Target, glutathione peroxidase: MKLYLFTLIPILSMSLSASPSLYEHKLISIDGESTSLSDHKGKVILMVNVASRCGFTRQYKGLEELYKQYKDQGLVVCGFPCNQFGGQEPGSESEILSFCSSKFGVTFPMYSKIEVNGPNRHPLYEAIIGEKGPLKGNIKWNFGKILIGKDGQPIERFGSMTSPSSKKLIKAIEEAIES

Starting design, a 73-residue minibinder: DDERKERVEDMGEKQMDKFLKRQMRKWIERKKEQGEEPDSEDEEAQQRFMEENAEELARYFNRLPEIVEKILQ

A model of the two together, with the target as the first chain:
């Protein structure tokens, strides 16, 4: 008995759910100015939740080096101070800015302190890691990383142990730039 | 070398996850003794765990890169 299998491979329909643009979420810069990720539209964005009193704080230097190396190719690093992990970012925005700029020479955009987990999670993080987000799951510690493509879509997450000089992170950034 | 750095990073993420799971289980046991039943998969319970154990978590994670280097020597 010869059975002819007439399977139509379903055409992969791109179901574009109407998700809010990541560029629409209001942010406050570390200087107190109203802003959003729309300032970085068309760039690859590396979002990092940061803290001043963490054992990973040395990553500020590596993040600045990464930013300087790739900014002319369309990378921006965006730092989001957060006190939710070990209470390691208790200071004011001016103290945070003074620390990262004077100690590590940070020049990439920094924002005012936010929550990234829990009921008061900032809407930007909710859109990415929340229940309906494409990269669902709580941030686990300081210096977690989220890569956003030039089209404003989340690509990938990297953990706190993934350094700014990590081969896998750099490769992902270069691929996002080339896309 | 780059291969060693990647092994350190991967081991570090595994050790972080393992430690969080272990400490979360201990925290849940303590909450049960207090008449609560937090769900380890609930995001609000996870954040309460982080807040209530902040000092102990910070001590371990501040040393985690050194711990992983010693494991992988």
């Amino acid at each position: 008995m010869k059975l002819y299998l007439f399977t139509l491979i379903p055409i992969l329909s791109m179901s574009l759910s109407a998700s809010p643009s990541l560029y629409e979420h209001k942010l406050i810069s570390i200087d107190g100015e109203s802003t959003s990720l729309s300032d970085h539209k068309g760039k690859v964005i590396l979002m990092v939740n940061v803290a001043s009193r963490c054992g990973f704080t040395r990553q500020y230097k590596g993040l600045e080096e990464l930013y300087k190396q790739y900014k002319d190719q369309g990378l921006v690093v965006c730092g989001f101070p957060c006190n939710q992990f070990g209470g390691q970012e208790p200071g004011s925005e001016s103290e945070i800015l003074s620390f990262c700029s004077s100690k590590f020479g940070v020049t990439f955009p920094m924002y005012s302190k936010i929550e990234v987990n829990g009921p008061n999670r900032h809407p930007l993080y909710e859109a990415i890691i929340g229940e309906k987000g494409p990269l669902k799951g709580n941030i686990k510690w300081n210096f977690g990383k989220i890569l956003i493509g030039k089209d404003g879509q989340p690509i990938e997450r990297f953990g706190s142990m993934t350094s700014p000089s990590s081969k896998k992170l750099i490769k992902a950034i270069e691929e996002a730039i080339e896309s | 070398d780059d291969e060693r750095k990647e092994r350190v990073e991967d081991m570090g993420e595994k050790q972080m996850d393992k430690f969080l799971k272990r400490q979360m289980r201990k925290w849940i046991e303590r909450k049960k003794e207090q008449g609560e039943e937090p769900d380890s998969e609930d995001e609000e319970a996870q954040q309460r765990f982080m807040e209530e154990n902040a000092e102990e978590l910070a001590r371990y994670f501040n040393r985690l890169p050194e711990i992983v280097e010693k494991i992988l020597q």

The site consisted mostly of target loops. Helix 1 of the binder lay along target residues G159 to S166 and reached K140 and K168. Helix 2 ran from target R121 and N138, past W141 and G86, to G55, F56 and M161. All structures were predicted, and each mutation's effect was inferred from the modelled interface, not measured.

The first mutant was K5L in helix 1, where the lysine had been hydrogen bonded to target S165. It was predicted to be severely damaging, and the starting design remained the running best. No reliable binding pose emerged. Leucine cannot donate a side-chain hydrogen bond and probably suited this polar edge poorly.

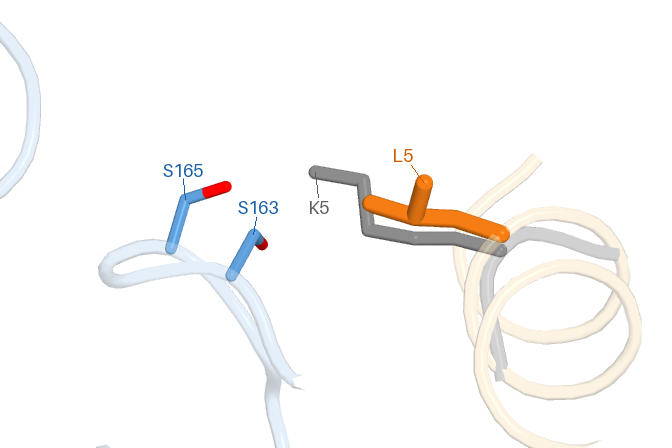
K5L overlaid on the earlier pose near S163 and S165, with the old side chain gray, the new one orange and target residues blue. Here and below, any dashes link polar atoms that lie close in one sampled model; the text goes by what most predictions agree on, which may be fewer bonds.

E13D and L57V were tried together. E13 had lain against target G159 and M161 and hydrogen bonded to the backbone of S160 and M161, while L57 rested on target W141. The pair scored far below the running best. The binder could not be placed with confidence. Both side chains were shortened, and either might have fallen short of its partner.

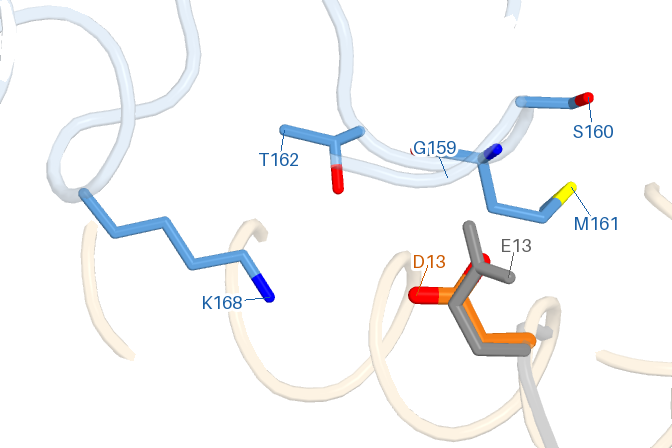
E13D overlaid on the earlier pose, with target G159, S160 and M161.

E13I changed the same backbone-binding glutamate alone. The calculation strongly disfavored it. The pose was again uncertain, plausibly because isoleucine has no side-chain oxygen to accept hydrogen bonds from the target loop.

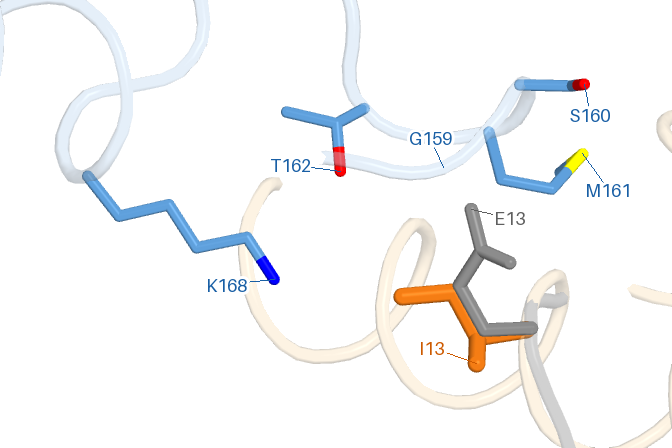
E13I overlaid on the earlier pose beside target residues G159 to T162.

K5Q returned to the lysine that bonded to target S165. This mutant was predicted to be advantageous and became the running best. Q5 hydrogen bonded to both S163 and S165, and binder D2 gained a salt bridge with target K167. An amide can both donate and accept hydrogen bonds, which may have suited the two serines.

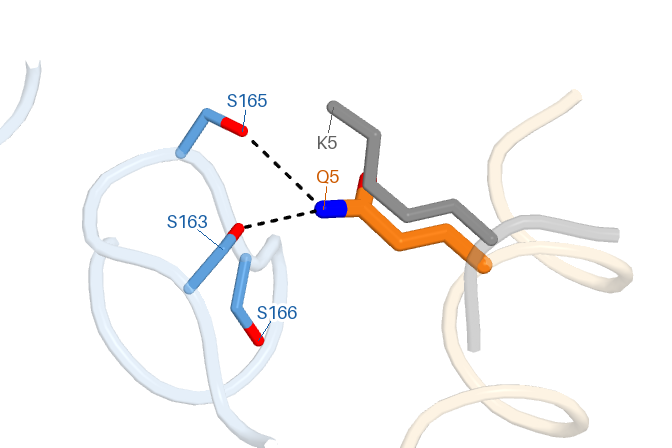
K5Q with target S163, S165 and S166.

E9Y replaced a helix 1 glutamate that had packed against target M161 and T162 and hydrogen bonded to S166 and the backbone of S163. It was expected to reduce affinity sharply. No dependable complex was obtained, and the bulky ring probably could not reproduce the carboxylate's fit against this loop.

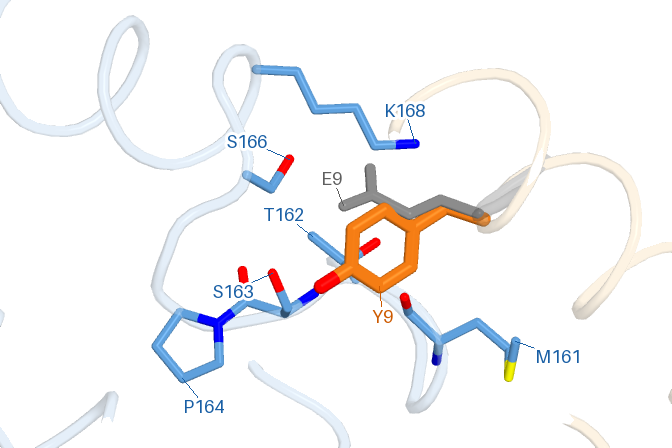
E9Y overlaid on the earlier pose, with target M161, T162, S163 and S166.

L57V was next tested alone, shortening the helix 2 leucine that lay on target W141. It scored far below the running best. Valine still touched W141, but binder M50 lost target F85 and binder P65 lost target F56. Branching close to the backbone, which helices accommodate poorly, may have disturbed how helix 2 sat.

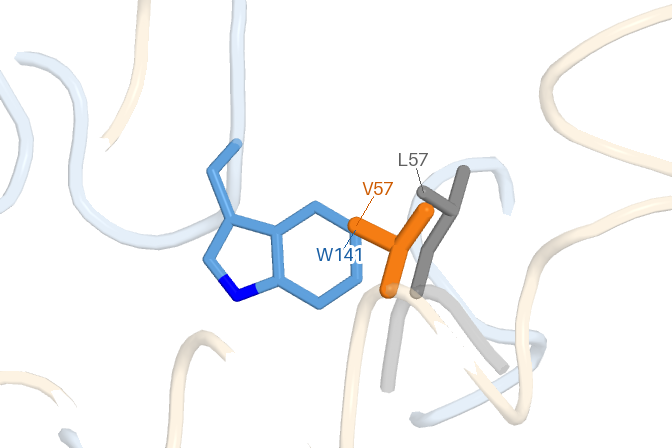
L57V against target W141.

E43Q removed the charge from a helix 2 residue that had formed a salt bridge with target R121. The calculation strongly favored it, and it joined K5Q in the running best. Q43 hydrogen bonded to target R121, N138 and the backbone of G118, and binder P65 gained contact with target M161. Engaging several parts of this polar patch seemed to be worth more than the single ion pair.

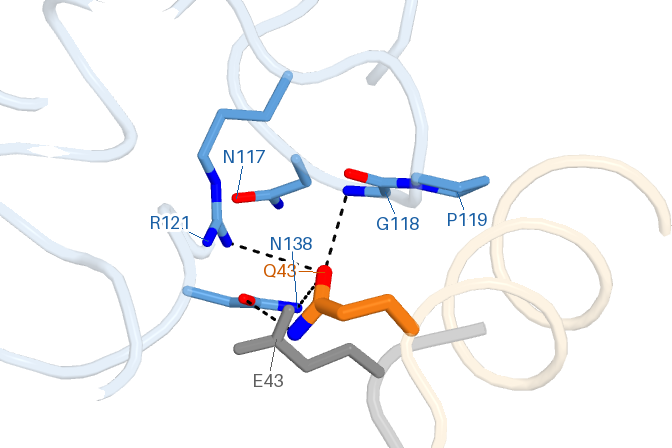
E43Q among target G118, R121 and N138.

Q47E added a charge one turn along, where the glutamine only grazed target Q84, E115, G118 and P119. It was predicted to be highly damaging. E47 hydrogen bonded to Q84 and packed against G118, but it sat close to the negative E115, and binder Q43 lost its bond to target R121. Repulsion probably outweighed the added contacts.

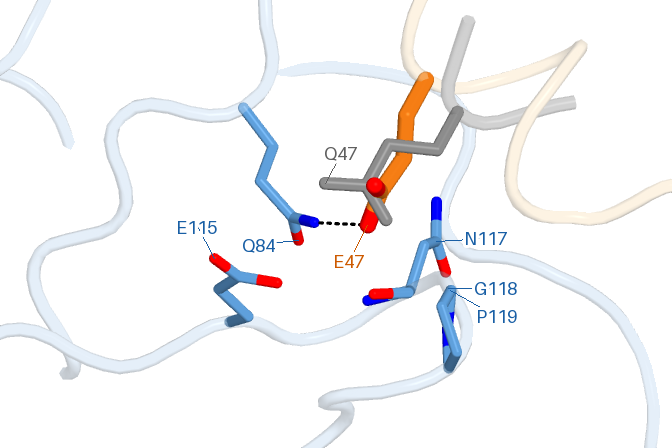
Q47E near target Q84, E115 and G118.

E9Q swapped a carboxylate for an amide at the residue touching target M161 and T162 and bonded to S166. The mutant scored far below the running best. Q9 kept those contacts, although binder L20 lost target K140 and binder P65 lost target M161. The local contacts did not explain so large a drop, but the negative charge may have mattered with target K168 nearby.

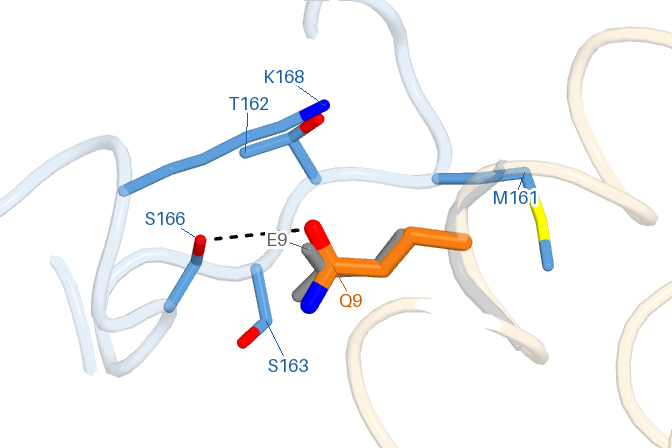
E9Q with target M161, T162, S166 and K168.

G12I and L20E were combined in helix 1. G12 had scarcely reached target M161, and L20 had leaned on target K140. Together they were expected to reduce affinity greatly. The prediction gave no trustworthy pose. Crowding at position 12 or lost nonpolar packing at 20 could have been responsible, and the two were not separated.

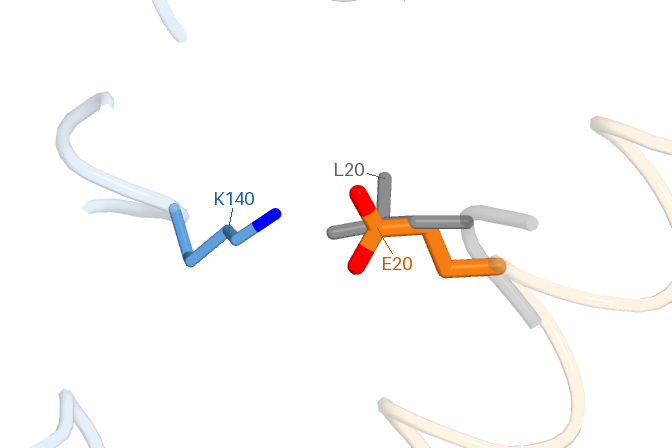
L20E beside target K140.

N62D and P65H changed two residues late in helix 2. N62 had hydrogen bonded to the backbone of target G55, and P65 had rested against target F56 and M161. The pair was favored by the calculation, and both mutations entered the running best. D62 kept the G55 bond, packed against target C54 and G55, and bonded to Q88. H65 kept the proline's contacts and added its own bond to the G55 backbone. In helix 1, E9 gained a bond to target S163 and M16 reached target M161, though D2 lost its salt bridge. Extra hydrogen bonding or a more regular helix without proline may have helped, but neither mutation could be credited alone.

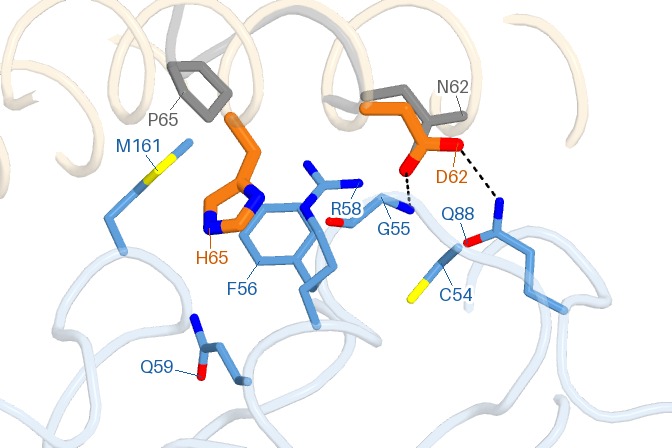
N62D and P65H with target C54, G55, F56, Q88 and M161.

L57H and V68N put polar residues where leucine had touched target W141 and valine had touched target M161. They were predicted to be tolerated, with no clear gain, so the running best stood. Each new residue kept its partner, while binder M16 lost target F56 and binder L64 lost target M161. Histidine's flat ring may have covered W141 adequately without the early branching of valine.

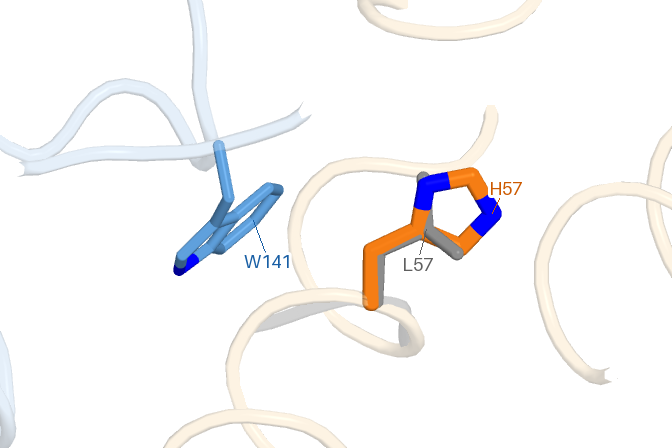
L57H against target W141.

F61L and H65L replaced two rings. F61 had packed against target W141, and H65 had touched target F56 and M161 while bonding to G55. The mutant scored level with the running best and was not kept. L61 still met W141, and L65 lay against G55 and F56 without the hydrogen bond. In this combination, neither the rings nor that bond appeared essential.

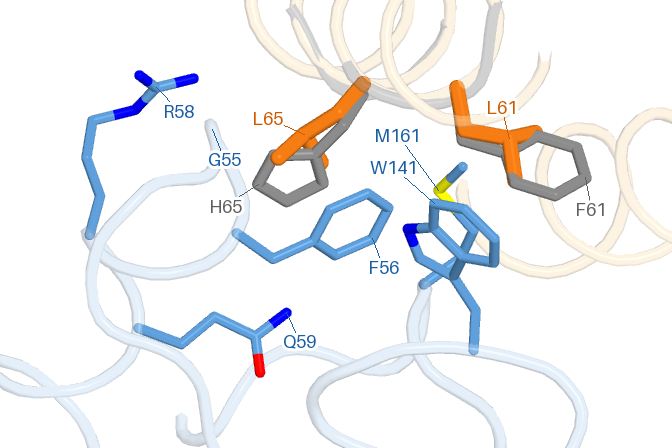
F61L and H65L with target G55, F56, W141 and M161.

Q5K restored the original lysine in place of the glutamine bonded to target S163 and S165. It was expected to leave affinity about unchanged, and Q5 was retained. K5 bonded only to S163. Glutamine's earlier advantage thus seemed to depend on the rest of the design, perhaps mattering less once helix 2 had changed.

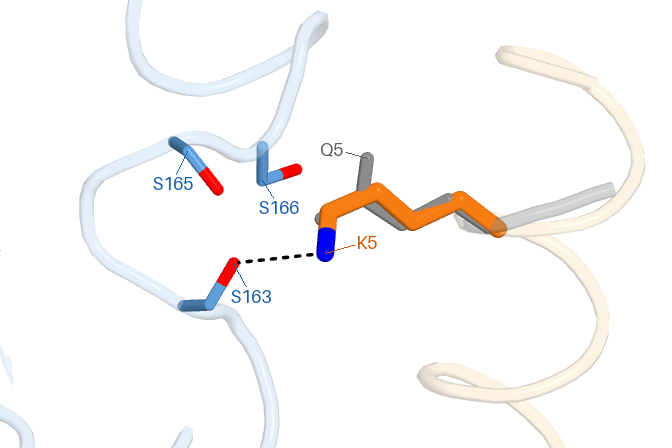
Q5K near target S163 and S165.

A58V enlarged a helix 2 alanine that touched target W141. The calculation was indifferent to it, and the alanine stayed. Valine also reached target G86 and Q88, while binder M16 lost target F56. There was apparently room for a slightly larger nonpolar group, but little reward for it.

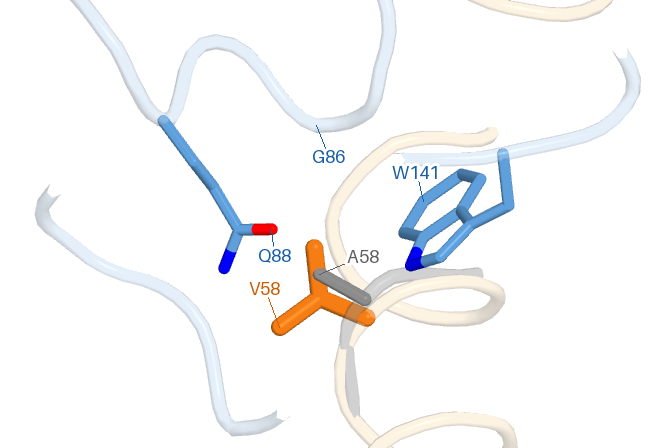
A58V among target G86, Q88 and W141.

M50L was paired with A58N. M50 had only brushed target Q84, F85, K140 and W141, and A58 had sat against W141. This mutant was disfavored by the calculation. L50 packed against F85, and N58 bonded to the backbone of target G86 but no longer touched W141. Binder Q43 also lost its bond to target N138. Uncovering part of the tryptophan might have been the cost, though M50L could equally have contributed.

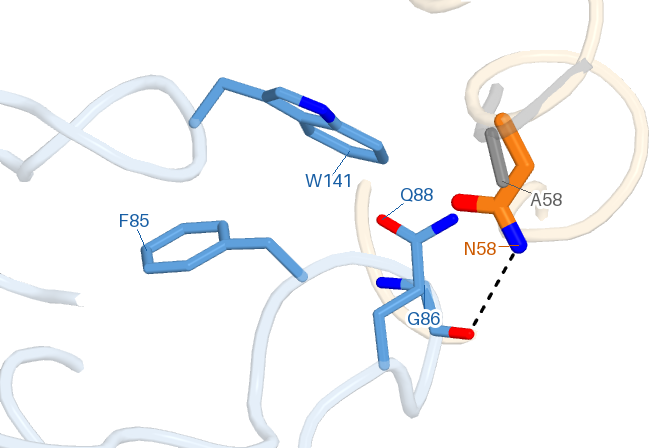
A58N with target G86, Q88 and W141.

Q43R put a positive charge in place of the glutamine bonded to target G118, R121 and N138. It was predicted to be tolerated but no better, and was not carried forward. R43 packed against target G118 and P119 and formed a salt bridge with E126, which may have offset the lost hydrogen bonds and its closeness to the like-charged R121. Both glutamine and arginine can donate hydrogen bonds, unlike the original glutamate.

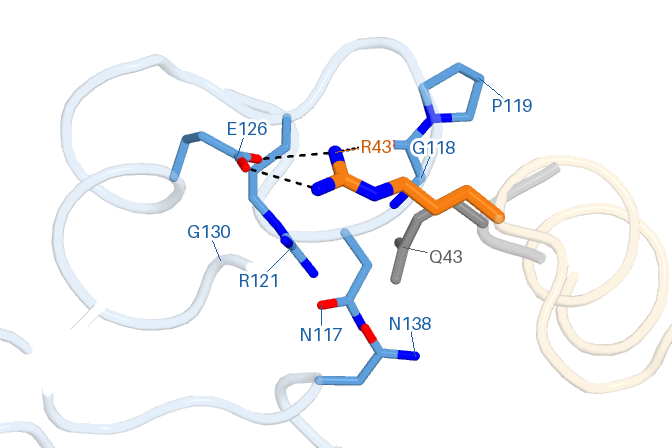
Q43R with target G118, P119, R121 and E126.

E9T shortened the glutamate that lay against target M161 and bonded to S163 and S166. It scored below the running best. T9 touched M161 and T162 but made neither bond. Binder Q5 exchanged its serine bonds for one to the backbone of target K167, and binder D10 lost its salt bridge with target K168, although D2 regained one with K167. As with tyrosine and glutamine, removing the carboxylate seemed to unsettle the wider interface.

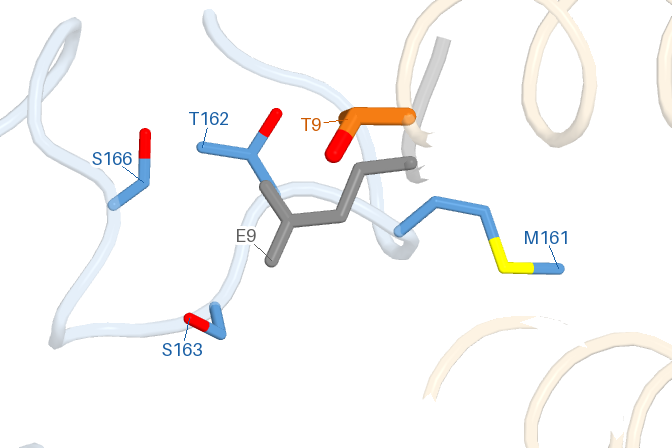
E9T with target M161, T162, S163 and S166.

The best design overall carried K5Q, E43Q, N62D and P65H. It scored far above the starting design, and its interface was predicted with confidence.

Final design: DDERQERVEDMGEKQMDKFLKRQMRKWIERKKEQGEEPDSEDQEAQQRFMEENAEELARYFDRLHEIVEKILQ

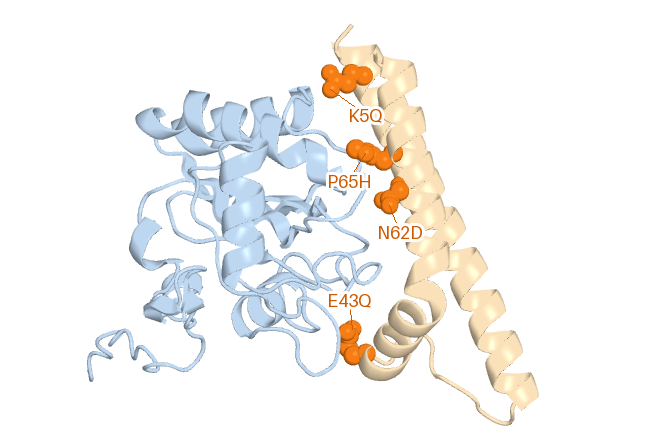
The final complex, with the target pale blue, the binder pale orange and the side chains that differ from the start as orange spheres.

Against this target, the predictions favored glutamates at binder positions 9 and 13, hydrogen bonded to the target's S160 to S166 stretch. Every replacement tried at either position was disfavored. Position 5 suited a polar hydrogen bond donor, glutamine or lysine. Binder D10 and D17 paired with target K168 and K140, though neither was varied.

On helix 2, the calculation preferred glutamine or arginine to glutamate at position 43, and glutamine to glutamate at 47, near target E115. Target W141 was covered by binder M16, L57, A58 and F61, with leucine or histidine acceptable at 57 and a small nonpolar residue at 58. Beside target G55 and F56, D62 with H65 was favored, and leucine at 65 was tolerated alongside L61. The predictions argued against leucine at 5, valine at 57, an acid at 43 or 47, and the pairs G12I with L20E and M50L with A58N, even where a mutation brought a new contact.